Q: The target is a Fic family protein from Bacillales, possibly a single domain, with this sequence: QYVLKLPSDTTFNLMTACKINSFISYNESLEWGVLRTGNVGIHGVDYTPTIPIESEVVSTLNAIRYSEGSLTYKALKYMYYAMRTQLFWDGNKRTAIVSANAIMMLNGLGIVNISEQQLEHWNQLLSEFYETNNDEKIIQWTYDNCVHGIDY

The starting binder is an 85-residue minibinder: SNKELMISSLFELVKAMSKVFDVDYDKEVRKLFYKFFMKVRKAKSLEEMEKVYEEFVKENSDSDEKVLKLLEEFFELLLDLKIDR

Co-folded model of the target and the binder:
């Protein structure tokens, strides 16, 4: 069997998200590194994410990858989509943030960090986003207040 | 500082990986991975990333085998995340 080295231009793809979750959630849930096949809840909000359907997840990630906008915007769009969808059995928030930061830092885009002083406001915006599926306010706030440049 | 934020975020990922590969995530491992990441993020292509990795492994060939395996797995993950256009 013949295998060529494939170009790596697949940021925001499901395989990479699963790999990162497999490290983040190793041995912390029934399964790690795979899309969940059962229900999970999000504490403190009136919202229950549906079980992710692989083809819909892949389609959404491709839409983000090929959409208009800066790569920083796309990384944040991915991060919040992954959080709200709850792709995995566990570690969804950690996986989303770590993934967005790995992409951003590796590609010279800075880093996203929600500081301790910002947590209360962030959680308020996150709850609103979870309940409404409107990411505009939380993305804008994150971009304006939580993204930091990195100088060499 | 922003470098401290980058280190903290990198630390979270590499620390999670270290548990999977049974590596003690001490100060020397953190220093090694920070140095590696700072070199590889400057690469402008996948080919340059591979050259950085190969040279870095050669320069650090005396490192523990489990640490070198962790570095390999980390590098493979970074290849998946690099936009090469």
């Amino acid at each position: 069997q013949y295998v060529l080295k494939l170009p790596s231009d697949t940021t925001f793809n499901l395989m990479t998200a699963c790999k990162i979750n497999s490290f983040i959630s190793y041995n912390e849930s029934l399964e790690w590194g795979v899309l969940r096949t059962g229900n999970v809840g999000i504490h403190g909000v009136d919202y229950t994410p549906t079980i992710p359907i692989e083809s819909e997840v892949v389609s959404t990630l491709n839409a983000i990858r090929y959409s208009e906008g800066s790569l920083t915007y796309k990384a944040l769009k991915y991060m919040y989509y992954a959080m709200r969808t709850q792709l995995f059995w566990d570690g969804n928030k950690r996986t989303a943030i770590v993934s967005a930061n790995a992409i951003m830092m590796l590609n010279g885009l800075g880093i996203v960090n929600i500081s301790e002083q910002q947590l209360e406001h962030w959680n308020q915006l996150l709850s609103e986003f979870y309940e409404t599926n409107n990411d505009e306010k939380i993305i804008q706030w994150t971009y304006d207040n939580c993204v930091h440049g990195i100088d060499y | 500082s922003n470098k401290e934020l980058m280190i903290s975020s990198l630390f979270e990922l590499v620390k999670a990986m270290s548990k999977v590969f049974d590596v003690d995530y001490d100060k020397e491992v953190r220093k090694l991975f920070y140095k590696f990441f700072m070199k590889v993020r400057k690469a402008k292509s996948l080919e340059e990333m591979e050259k950085v990795y190969e040279e870095f492994v050669k320069e650090n060939s005396d490192s523990d085998e489990k640490v070198l395996k962790l570095l390999e797995e980390f590098f493979e993950l970074l290849l998946d995340l690099k936009i090469d256009r």

Where does it sit?

A: It covers a largely hydrophobic patch of target helices, including Phe23, Val98, Met105 and Leu106, and reaches loops around Ile111 and Tyr152. Binder helices 1, 2 and 4 and the tail make the contacts. All structures and outcomes here are model predictions, untested by experiment.

Q: What do the substitutions K42V and L77F do?

A: Predicted binding is reduced. Binder position 42, in helix 2, has no steady contact either way. In helix 4, Phe77 keeps the target's Ile20 but trades Lys19 for Thr16, which binder Leu81 stops touching. The ring may crowd its neighbor, though neither substitution is isolated.

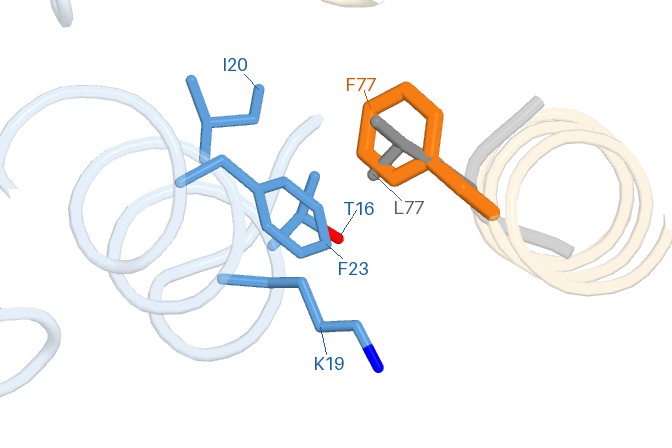
L77F beside target Thr16, Lys19, Ile20 and Phe23, with the old side chain gray, the new one orange and target residues blue. These views use one predicted model apiece and draw its polar contacts as dashes; the text counts only contacts that most of the models share.

Q: What about L5M, in helix 1?

A: Predicted binding is unchanged, so the starting design remains the current lead. Methionine, similarly sized and hydrophobic, meets the same target residues as leucine: Ile111, Asn113 and His148.

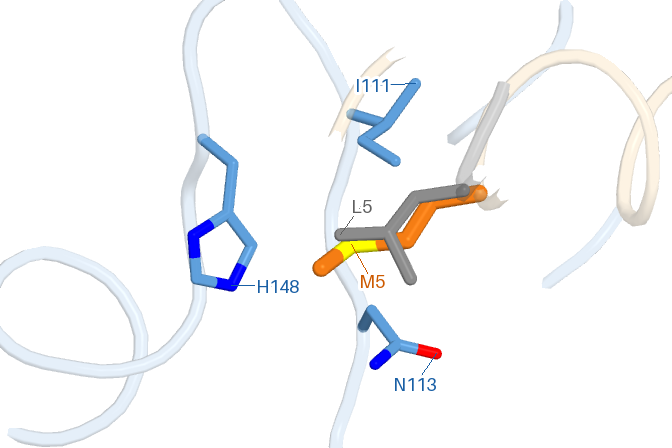
L5M with target Ile111, Asn113 and His148.

Q: And L5K with L13M?

A: This candidate comes out behind in the prediction. Binder Lys5 loses the target's His148, while Met13 keeps leucine's contact with target Val98. A charge beside target Ile111 may be unwelcome, but either substitution could be responsible.

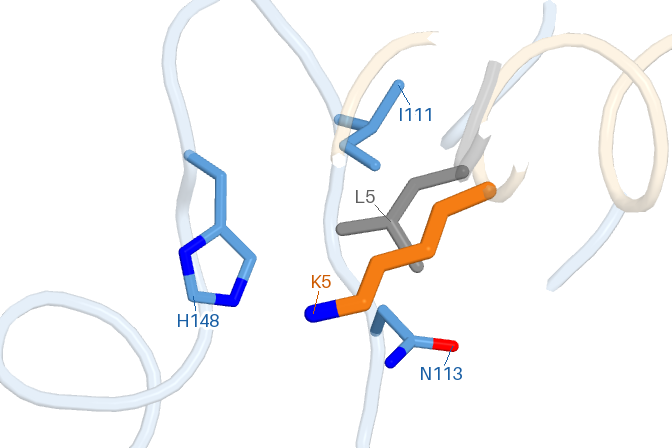
L5K with target Ile111, Asn113 and His148.

Q: How do S9V and R41A fare?

A: Computed binding goes up, and this becomes the current lead. In helix 1, Val9 touches target Asn101 and Met105 as serine does, but with a nonpolar side chain. In helix 2, Ala41 gives up arginine's hydrogen bonds to target Tyr152 and the Met105 backbone, yet still rests against Tyr152. Better hydrophobic packing is plausible, though the credit cannot be divided.

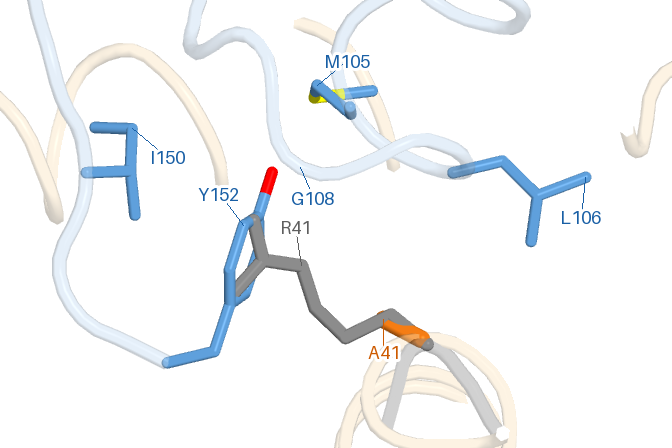
R41A near target Met105, Leu106, Ile150 and Tyr152.

Q: What happens with E73D, in helix 4?

A: It is computed to be unfavorable. Neither residue steadily touches the target, though binder Ala16 loses target Phe23 and binder Leu81 loses target Ile103. Aspartate is a poorer helix former, so the effect may be indirect.

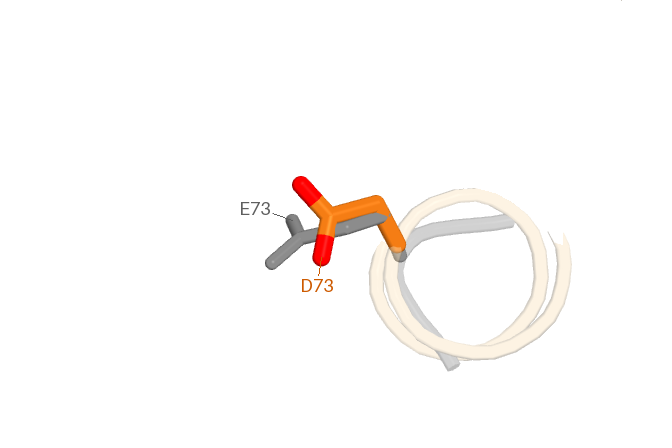
E73D, with no target residue close enough to draw.

Q: What about L10K with R85K?

A: Computed binding drops sharply, and the candidate has no reliable placement on the target. In the current lead, Leu10 of helix 1 only grazes target Met105, and the tail's Arg85 hydrogen-bonds to target Ser8. Lysine at 10 might disturb hydrophobic packing, but the two effects cannot be separated.

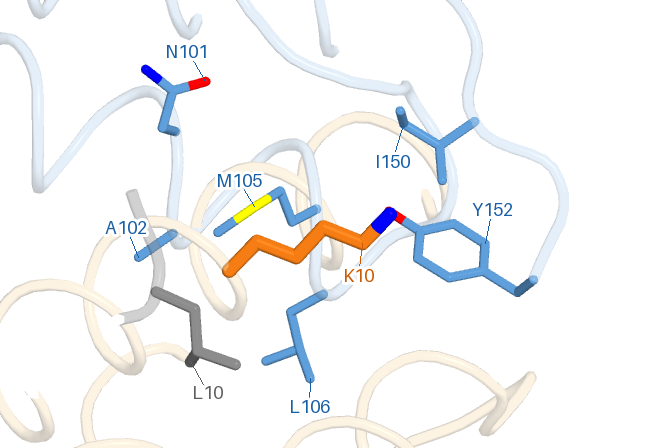
L10K laid onto the earlier design's pose, near target Asn101, Ala102, Met105 and Leu106.

Q: And S18A, in helix 1?

A: Predicted binding is reduced. Neither side chain has a steady target partner. Elsewhere, binder Lys19 gains target Tyr26 and binder Leu81 loses target Ile103, which offers no clear explanation.

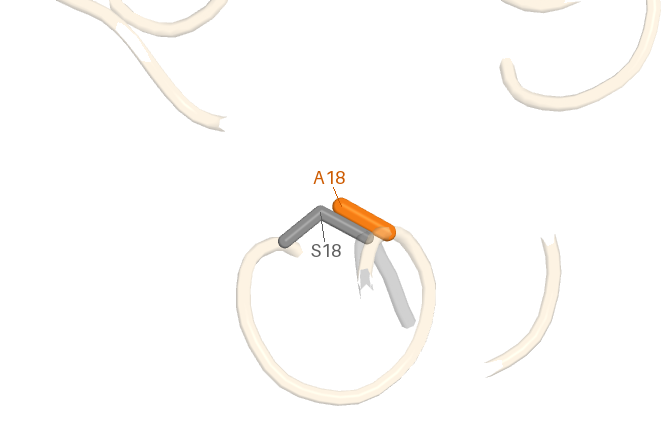
S18A, with no target residue near enough to show.

Q: What does V9W do?

A: It comes out ahead in the prediction and becomes the current lead. Binder Trp9 keeps target Asn101 and Met105, adds Ile97 and Val98, and hydrogen-bonds to Asn113. The broad indole ring seems to cover surface that valine cannot reach, while supplying a hydrogen-bond donor. Binder Leu77 also gains target Phe23.

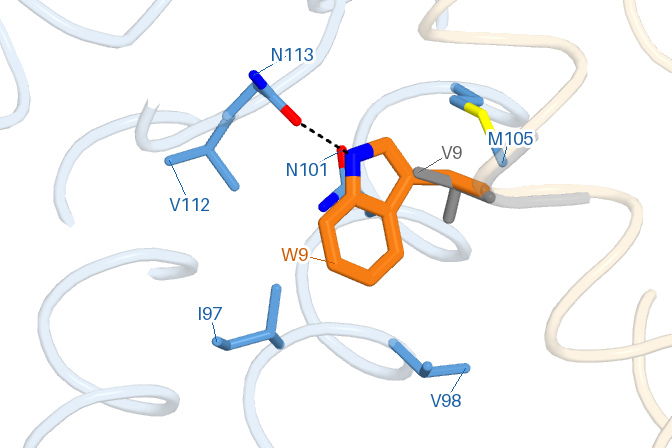
V9W among target Ile97, Val98, Asn101, Met105 and Asn113.

Q: How does L10I compare?

A: Computed binding goes down, even though binder Ile10 sits more firmly against target Met105 than leucine does. Isoleucine branches next to the backbone, which may suit this helix position less well.

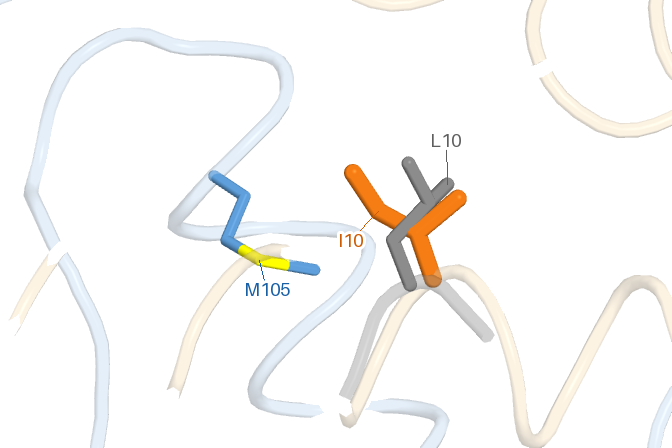
L10I beside target Met105.

Q: What about F21M with L77V?

A: The prediction is about level, and the current lead stays. Both binder positions lose target Phe23, while Val77 keeps target Ile20 and gains Lys19. That lysine's salt bridge shifts from binder Asp80 to Glu73. Such rearrangements may offset the lost packing.

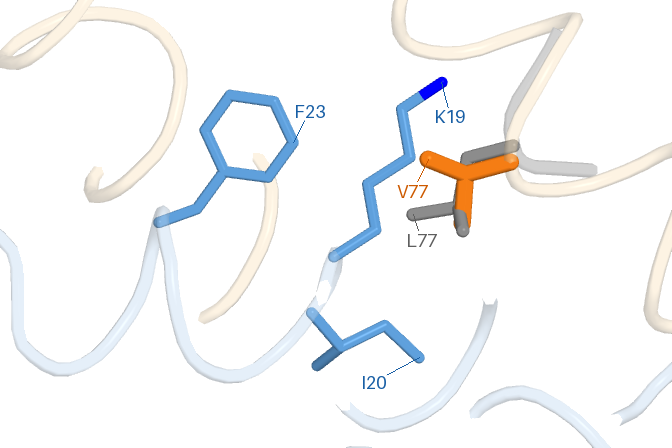
L77V with target Lys19, Ile20 and Phe23.

Q: And E50H, in helix 3?

A: Predicted binding is unchanged, consistent with neither side chain making steady contact with the target.

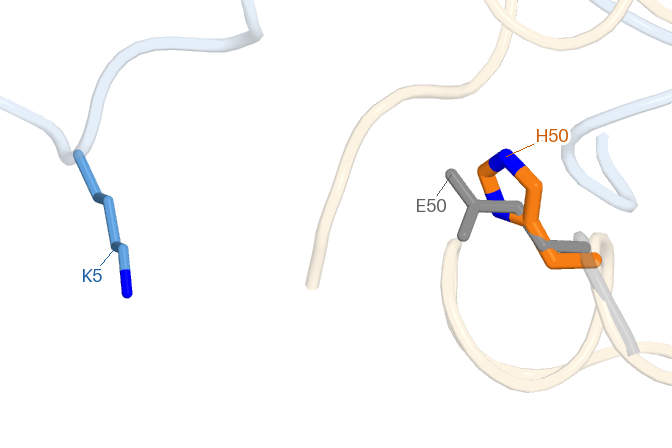
E50H with target Lys5.

Q: How do L79I and K82T fare?

A: The pair is computed to be unfavorable. In helix 4, Ile79 loses leucine's faint contact with target Thr10. In the tail, Thr82 merely brushes target Leu106, which the longer lysine lies against. Binder Ile83 also loses its backbone hydrogen bond to target Asn107, suggesting a less well seated tail, though neither substitution is isolated.

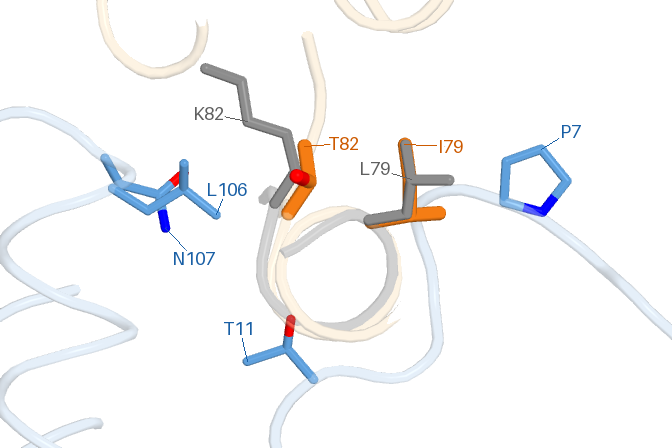
K82T and L79I near target Pro7, Thr11, Leu106 and Asn107.

Q: What happens with L10V?

A: It falls far behind in the prediction. Valine, like leucine, only skims target Met105, but binder Met6 loses target Ile111 and Tyr152, and binder Asn2 loses target His148. Together with the isoleucine result, this suggests that leucine's shape helps position helix 1.

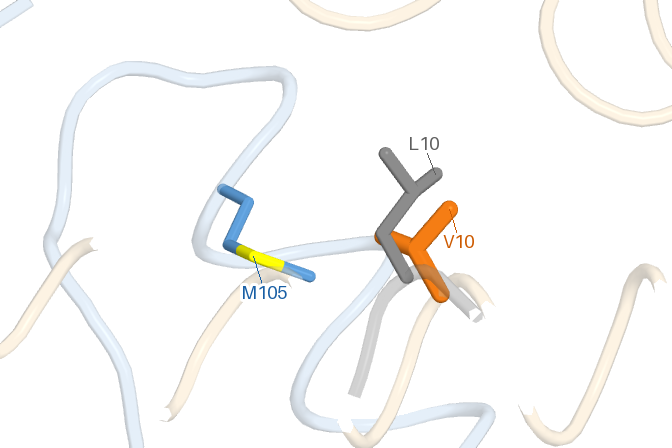
L10V beside target Met105.

Q: What about K19R with K42R?

A: Computed binding holds steady, so neither is kept. Binder Lys19, in helix 1, only grazes target Tyr26, whereas Arg19 hydrogen-bonds to the backbone of target Phe23, Ile24 and Tyr26 and forms a salt bridge with Glu28. Binder Arg42 keeps lysine's packing on target Tyr152 and adds a hydrogen bond to its backbone. These bonds may simply replace bonds to water.

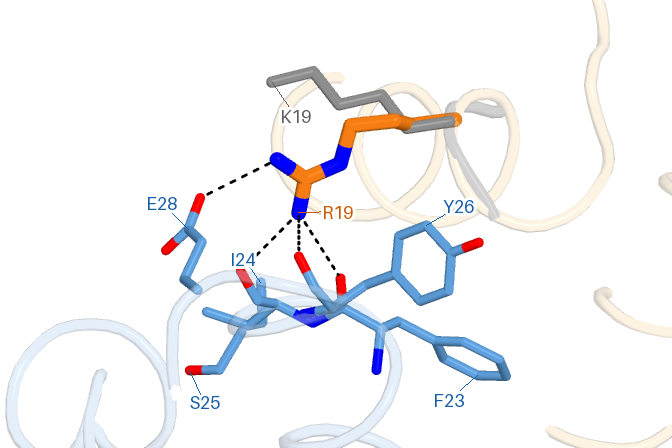
K19R with target Phe23, Ile24, Tyr26 and Glu28.

Q: And L13E?

A: Predicted binding is greatly reduced. Binder Leu13, in helix 1, rests on target Val98, while glutamate makes only glancing contact with Val98, Ile20, Phe23 and Ile24. A negative charge among these nonpolar groups probably loses its water without finding a partner.

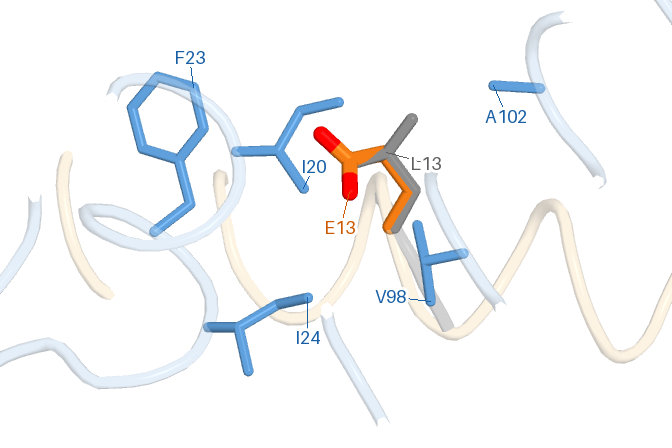
L13E among target Ile20, Phe23, Ile24 and Val98.

Q: What do W9A and I83P do?

A: The candidate comes out behind in the prediction. Binder Ala9 loses target Ile97, Val98 and the Asn113 hydrogen bond. In the tail, Pro83 loses target Thr11, Leu71 and the backbone hydrogen bond to Asn107; proline has no backbone NH to donate. Either loss could account for the result.

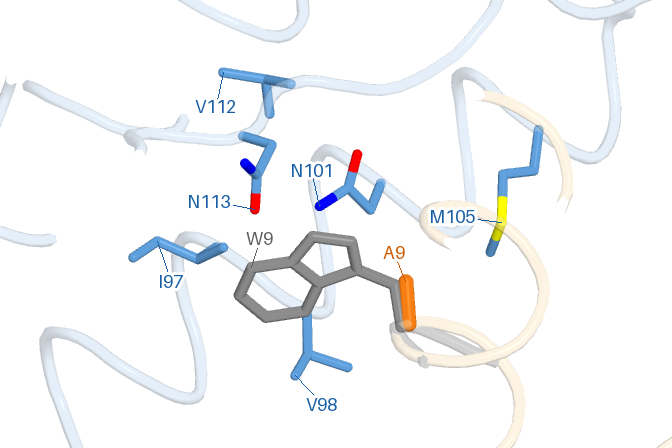
W9A with target Ile97, Val98, Asn101, Met105 and Asn113.

Q: Which design is best overall?

A: It is the V9W candidate, which differs from the start by S9W and R41A. Its predicted binding is greatly improved over the start, and its modelled interface is confident. Its sequence is: SNKELMISWLFELVKAMSKVFDVDYDKEVRKLFYKFFMKVAKAKSLEEMEKVYEEFVKENSDSDEKVLKLLEEFFELLLDLKIDR

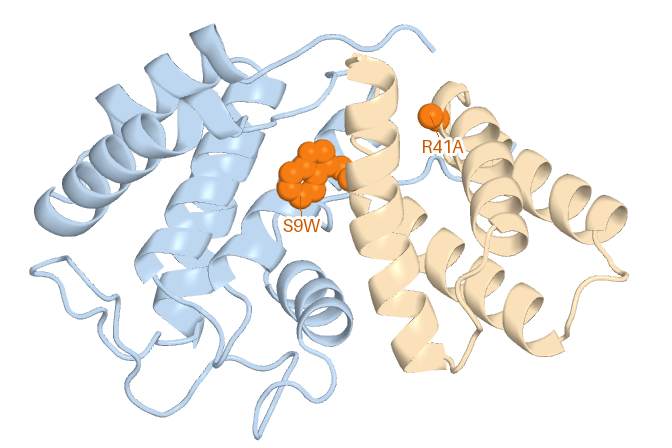
The final complex, with the target pale blue, the binder pale orange and side chains that differ from the start as orange spheres.

Q: What does this target want from a binder?

A: The predictions favor a hydrophobic face on helix 1. Binder Trp9 has the clearest support, spanning target Ile97, Val98, Asn101 and Met105 and bonding to Asn113. Position 13 favors a nonpolar residue against target Val98, position 10 favors leucine despite little direct contact, and position 5 accepts leucine or methionine. Position 41 can be as small as alanine.

Around this center, binder Met6 and Phe37 cover target Met105, and Glu12 pairs with target Arg94. Binder Leu77, Leu81, Lys82 and Ile83 hold the other side through packing and backbone hydrogen bonds, though these roles rest on modelled contacts and paired substitutions.

The predictions argue against a negative charge at 13, valine or isoleucine at 10 and, less certainly, lysine at 5 or 10, phenylalanine at 77 and proline at 83. Extra polar contacts at the rim bring no computed gain, and even conservative changes away from the interface, at 18 and 73, can reduce predicted binding.